Side-chain swaps in a nanobody against a HEPN domain protein

The site on this HEPN domain-containing protein from Candidatus Woesearchaeota posed a problem of mixed chemistry. Its largely helical surface set leucines and isoleucines among lysines, an arginine and small polar groups, so a binder had to cover nonpolar carbon without stranding charges away from water. All structures and binding effects described here were computed, and none was measured.

Target sequence: MKFENALQNELVKKVSVDKLRAKSLLKASQQAILTASKIPKTESTFKSIVRELYEGLRQCCEAIGFIKGYKFNSHDCIAAFLKEILAEDTTANKFDRYRKLRNGINYYGDDVSKETVNEALIEIPKLTRELTKYCGELK

Starting nanobody: QVQLQESGGGLVQAGGSLRLSCKASGIIVRNYWMTWYRQAPGKERELVALIGPGGNTATVDSVKGRFTISRDNVQNTVYLEMNNLKPEDTAVYYCNAFGLFVIPEYWGQGTQVTVSS

Here is the predicted structure of the unmutated complex.
């Protein structure tokens, strides 16, 4: 999906820059990822760990949206934002993979392997940290 | 001043075991994502294992079941226990510490691990 079409279809809305909302979302993002690192890793918690990690990554992206003057009404257009507005192609592809994984868990009852949990526990904190380069201008 | 000091590397026969240590000063390891990376000659540095502040650990598939990362908060030290070592595990192993947001990333100097066939 192209970002221009997401705007036309109101999947994302142009809004005033909101640094206070962005700061709140960054704190929530940090808390979600920290929580995922605390949840004991067992077969009964794999889905919860992935959900918390994705929530943190998404909240970081939404915070950057408010810094850039965008509010997301759908997660579907966040990858387009990362790719087309931030020129972060690799991060956009990885975001979209985790969005689909989380949707599979929530809508189709998909199981999550230990391998997938390990990948997410490694990758999502690093992606989130790298994205905070867009948040260093919160003054 | 932050320092990460790796130790425990060396020469070992295939099938053998080593335990790497990363002693930290200037930071509290429990507050960071602590990681081990390795770099073999002619290859890019790759992440091997990670332990988050909350205690969850993760390892990459290539070392699944063979490597274990752990943390001693009293000694402010992170370990990598390496079992059933293979020649392809030969690399310089680096300790790394990072936080989630605009916080400095720290690297150790590295320790050589050599696995002979």
């Amino acid at each position: 999906m192209k970002f221009e079409n997401a705007l036309q279809n109101e999947l994302v809305k142009k809004v005033s820059v909101d640094k206070l909302r962005a700061k709140s979302l960054l704190k929530a993002s940090q808390q979600a990822i920290l929580t995922a690192s605390k949840i004991p890793k067992t077969e009964s918690t794999f889905k919860s760990i992935v959900r918390e990690l994705y929530e943190g990554l998404r909240q970081c992206c939404e915070a950057i949206g408010f810094i850039k003057g965008y509010k997301f009404n759908s997660h579907d257009c966040i990858a387009a934002f990362l790719k087309e507005i931030l020129a972060e192609d690799t991060t956009a592809n990885k975001f979209d993979r985790y969005r689909k994984l989380r949707n599979g868990i929530n809508y189709y009852g998909d199981d999550v392997s230990k391998e997938t949990v390990n990948e997410a526990l490694i990758e999502i904190p690093k992606l989130t940290r790298e994205l905070t380069k867009y948040c260093g201008e919160l003054k | 001043q932050v320092q990460l000091q790796e130790s425990g590397g060396g020469l070992v026969q295939a099938g053998g075991s080593l335990r790497l240590s990363c002693k930290a000063s200037g930071i509290i390891v429990r507050n960071y994502w602590m990681t081990w990376y390795r770099q073999a000659p002619g290859k890019e540095r790759e992440l091997v294992a990670l332990i988050g502040p909350g205690g969850n650990t993760a390892t990459v598939d290539s070392v699944k079941g063979r490597f274990t990362i752990s943390r001693d908060n009293v000694q402010n030290t992170v370990y990598l226990e390496m079992n059933n070592l293979k020649p392809e595990d030969t690399a310089v192993y680096y300790c790394n510490a990072f936080g989630l947001f605009v916080i400095p990333e720290y690297w150790g100097q590295g320790t050589q691990v050599t696995v002979s066939s």

Residues are numbered sequentially along each chain, without an antibody scheme. Each design was built on and compared with the best so far, called the reference, which at first was the starting nanobody.

Design 1 combined L100R and I103F in CDR3, and the modelled interaction got much weaker. In the reference, L100 lay against target Q30, I33 and P125, and the I103 backbone hydrogen-bonded to target R129. The variant could not be placed reliably. A charge on that largely nonpolar patch may have been costly, though the swaps were not separated.

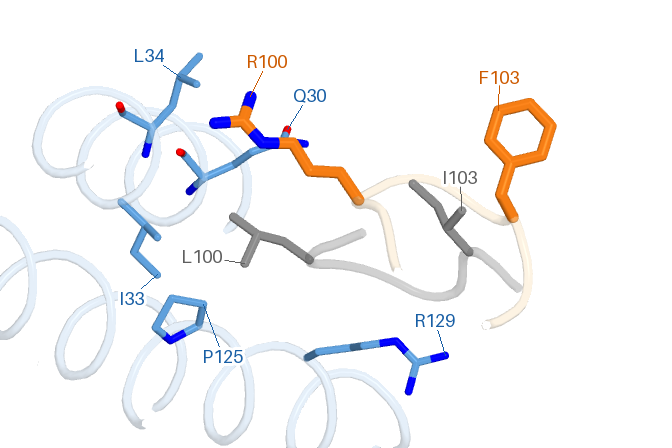
L100R and I103F overlaid on the reference pose near target Q30, I33, P125 and R129, with old side chains gray, new ones orange and target residues blue. Each close-up shows one of several predicted models, with close polar atoms joined by dashes; the discussion ignores those that don't recur across predictions.

With G54F and G55F in CDR2, design 2 had a far weaker modelled interaction. Both glycines had made backbone hydrogen bonds to target S37, and no dependable pose emerged without them. Glycine permits close approach and unusual backbone angles, which phenylalanines probably could not match.

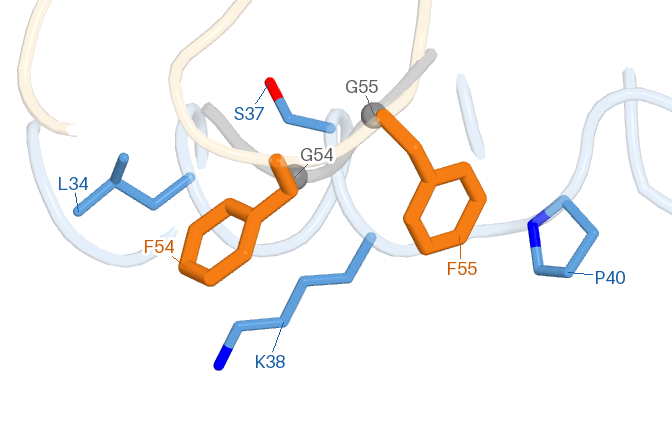
G54F and G55F beside target L34, S37, K38 and P40.

Design 3 carried I103L alone and left the modelled interaction about as strong as before. The backbone hydrogen bond to target R129 gave way to a glancing contact, while binder W33 gained packing on target S37. The position apparently tolerated a similar aliphatic residue, but the swap was not kept.

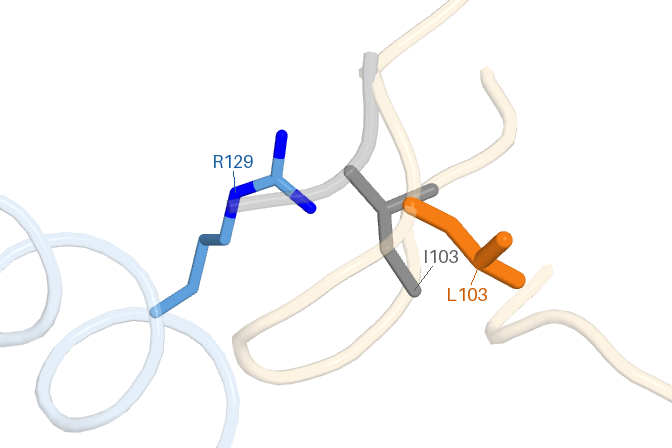
I103L next to target R129.

The CDR3 swaps P104R and E105Q in design 4 weakened the modelled interaction sharply. P104 had only grazed target R129, whereas E105 had formed a salt bridge with it. The new pose was uncertain, but removing an acid and adding a positive charge near that arginine plausibly turned attraction into repulsion.

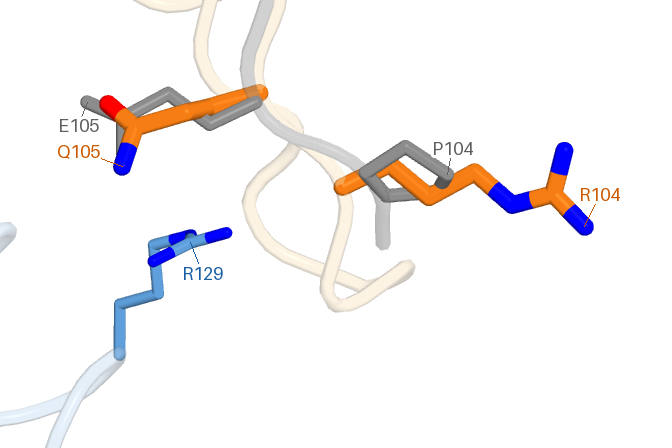
P104R and E105Q superimposed on the reference pose by target R129.

Design 5 paired T59Y in CDR2 with F98D in CDR3, and the modelled interaction became much weaker. T59 had hardly reached the target, and Y59 made a backbone hydrogen bond to target N118. F98 had covered target P125, K126 and R129, while D98 kept only R129, with a salt bridge. Binder W33 gained target S37, but binder G99 lost its hydrogen bond to target R129, and binder L100 left target Q30. The new polar contacts seemingly could not repay these losses.

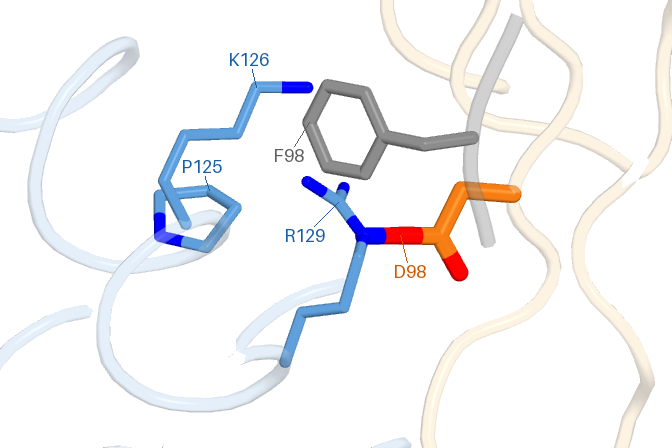
F98D against target P125, K126 and R129.

In design 6, P53W and L100N gave a far weaker modelled interaction. P53 in CDR2 had rested on target L34, and L100 on the patch around target I33. With no trustworthy pose to inspect, crowding by tryptophan and lost nonpolar cover from asparagine both remained possible causes.

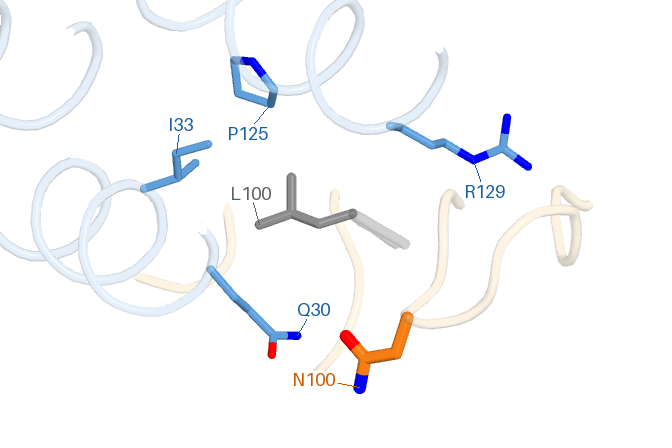
L100N drawn on the reference pose with target Q30, I33, P125 and R129.

Design 7 introduced N56I in CDR2, and the modelled interaction got stronger. Isoleucine gave up the asparagine's hydrogen bonds to the backbone of target A36 and I39. It kept the main-chain hydrogen bond with target S37 and the packing on S37 and L121, and extended to target K41 and I49. Binder W33 also gained target S37, and binder L50 gained target L121. Nonpolar packing was probably worth more here than hydrogen bonds that water could also supply. This design became the reference.

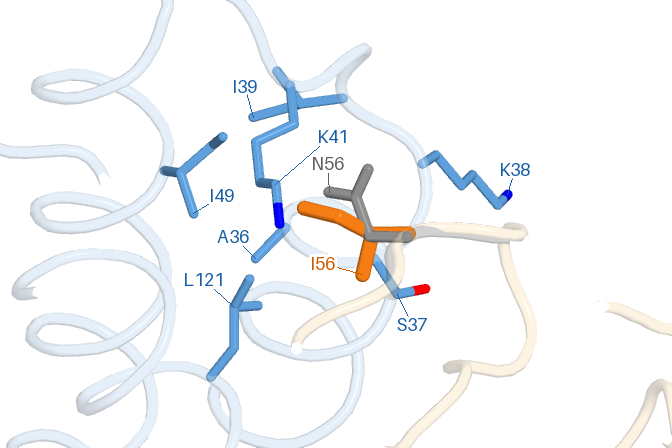
N56I among target A36, S37, I39, K41, I49 and L121.

Adding G54K and F101E in design 8 made the modelled interaction much weaker. G54 had hydrogen-bonded to target S37, and F101 in CDR3 had lain across target L26, Q30 and T132. No convincing arrangement was found. Lysine may have strained the loop, and glutamate was likely a poor substitute for a nonpolar ring.

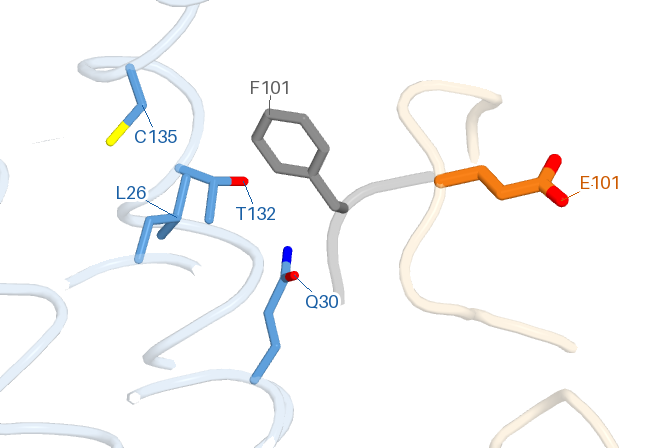
F101E overlaid on the reference pose near target L26, Q30 and T132.

Design 9, with G52D and I56P in CDR2, greatly weakened the modelled interaction. G52 had just brushed target S37, while I56 both packed on it and hydrogen-bonded to its backbone. The variant's contacts were unresolved. Proline lacks a backbone NH and restricts loop shape, and aspartate added charge where there had been no side chain, so either could have disturbed the loop.

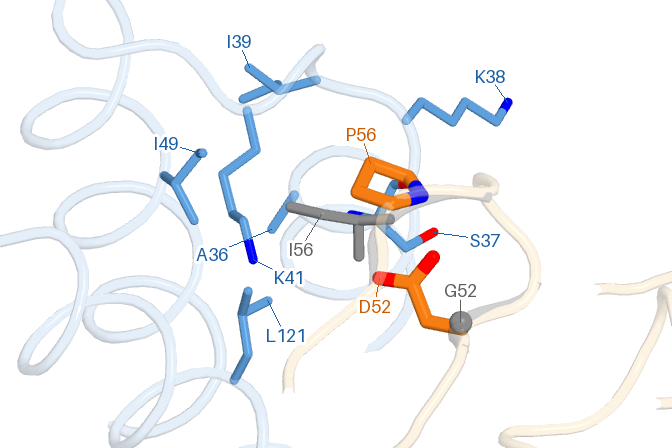
G52D and I56P set on the reference pose with target S37, K41, I49 and L121.

L50V and G55A went into design 10, whose modelled interaction was far weaker. L50 had touched target L121 and I122, and G55 had paired backbone to backbone with target S37. Although each swap changed just one carbon, the binder no longer had a reliable placement. As in design 2, position 55 may have needed glycine, though valine's shorter reach could also have mattered.

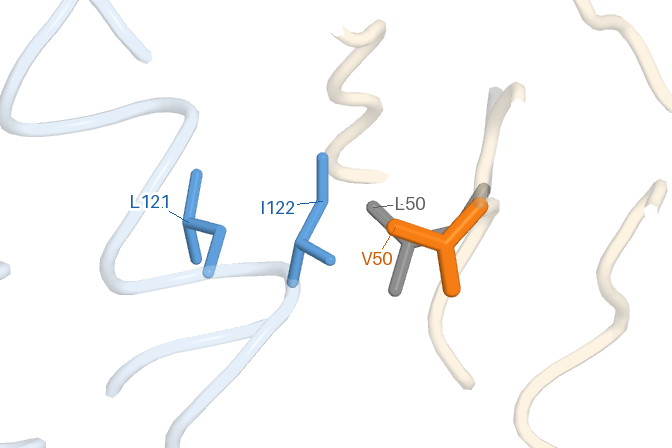
L50V beside target L121 and I122.

Design 11 joined A58E to F98D, and the modelled interaction weakened markedly. A58 in CDR2 had sat against target N118, L121 and I122, and F98 against target P125, K126 and R129. New contacts could not be assigned. Both designs containing D98 fared badly, suggesting that nearby positive charges did not make this a good place for an acid, although neither tested it alone.

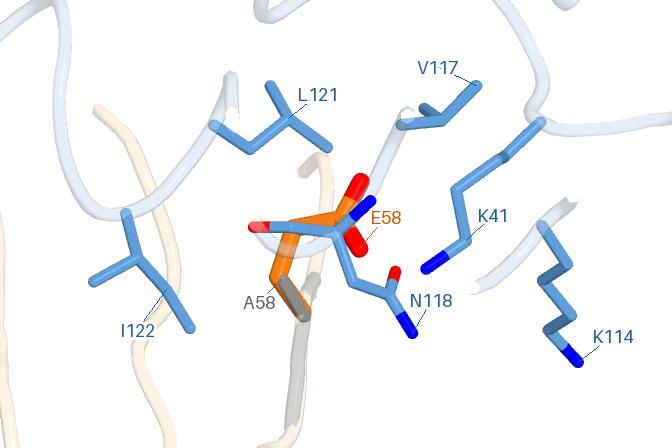
A58E placed on the reference pose near target K41, N118, L121 and I122.

For design 12, A58L and N96W produced a much weaker modelled interaction. A58 had already met the target with only a methyl group, and N96 in CDR3 had skimmed target K126. The pose was too uncertain to read. Limited room at position 58 would fit both this result and A58E, but each had a companion swap.

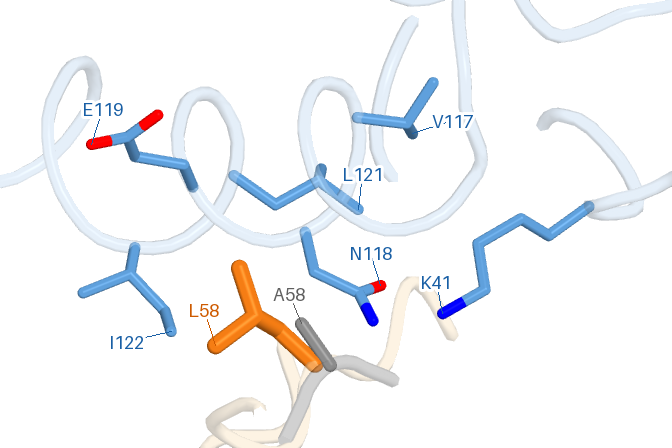
A58L superimposed on the reference pose by target N118, L121 and I122.

Design 13 made the swaps W33F in CDR1 and F98W in CDR3, and the modelled interaction grew stronger. F33 kept target I33 and P125 but lost S37, and binder L50 lost target L121. W98 covered target P125, K126 and R129, just as phenylalanine had. These contacts did not explain the gain. The broader ring at 98 may have fitted better, but neither swap could be credited alone. Both joined N56I in the reference.

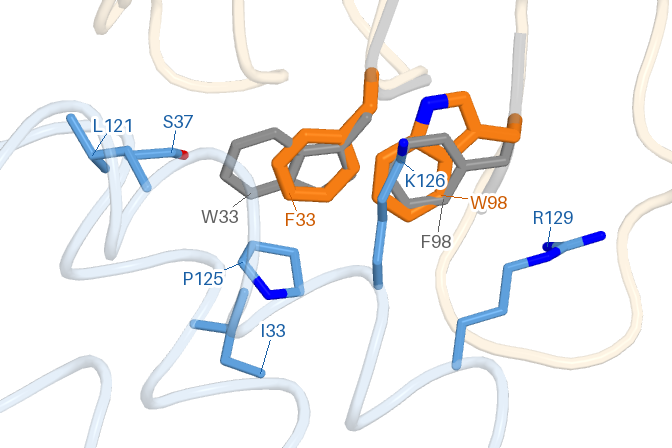
W33F and F98W with target I33, S37, P125, K126 and R129.

F101H, the only swap in design 14, left the modelled interaction far weaker. Phenylalanine had covered target L26, Q30 and T132, and the histidine variant found no well-defined pose. Its smaller, more polar ring suggested that aromatic character alone was not enough here.

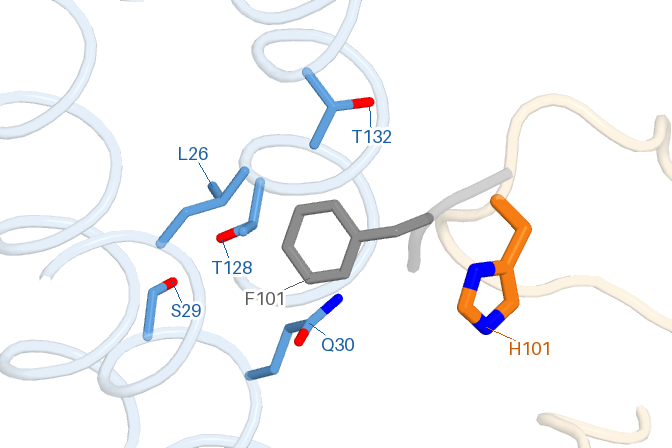
F101H drawn on the reference pose near target L26, Q30 and T132.

Design 15 carried L100Y, and the modelled interaction got much weaker. Leucine had nestled among target Q30, I33, P125 and T128, while the variant could not be positioned with confidence. Tyrosine was perhaps too large or too polar. A preference for a compact nonpolar residue would also fit the paired designs with arginine and asparagine here.

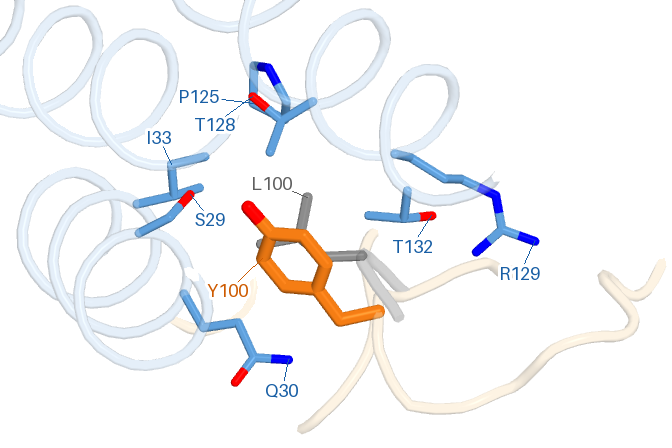
L100Y overlaid on the reference pose among target Q30, I33, P125 and T128.

The best overall was design 13, carrying W33F, N56I and F98W. Its modelled interaction was far stronger than that of the starting nanobody, and its interface was predicted with confidence.

Final nanobody: QVQLQESGGGLVQAGGSLRLSCKASGIIVRNYFMTWYRQAPGKERELVALIGPGGITATVDSVKGRFTISRDNVQNTVYLEMNNLKPEDTAVYYCNAWGLFVIPEYWGQGTQVTVSS

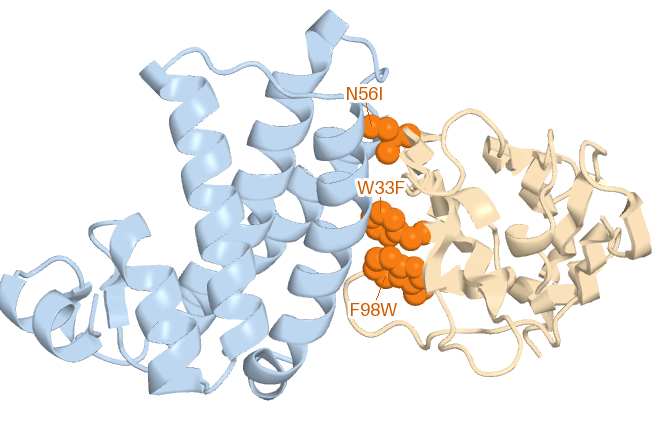
The final complex, with the target pale blue, the binder pale orange and the side chains from W33F, N56I and F98W as orange spheres.

The predictions favored well-fitted nonpolar side chains, with the binder's backbone supplying most hydrogen bonds. In CDR2, that meant isoleucine at 56 against target I49 and L121, and probably glycines at 54 and 55 beside target S37 and a small residue at 58. Around target P125, they favored binder F33 together with W98, along with leucine at 100 and, toward target L26, phenylalanine at 101. Target charges were met by the backbone of binder G99 and I103 at R129, by binder Y37 at K126, and by binder K64 at E115. The clearest swaps to avoid were L100Y and F101H. With less certainty, because they came in pairs, the predictions also disfavored new charges at packing positions, added bulk or proline in the CDR2 loop, and a more positive CDR3 beside target R129.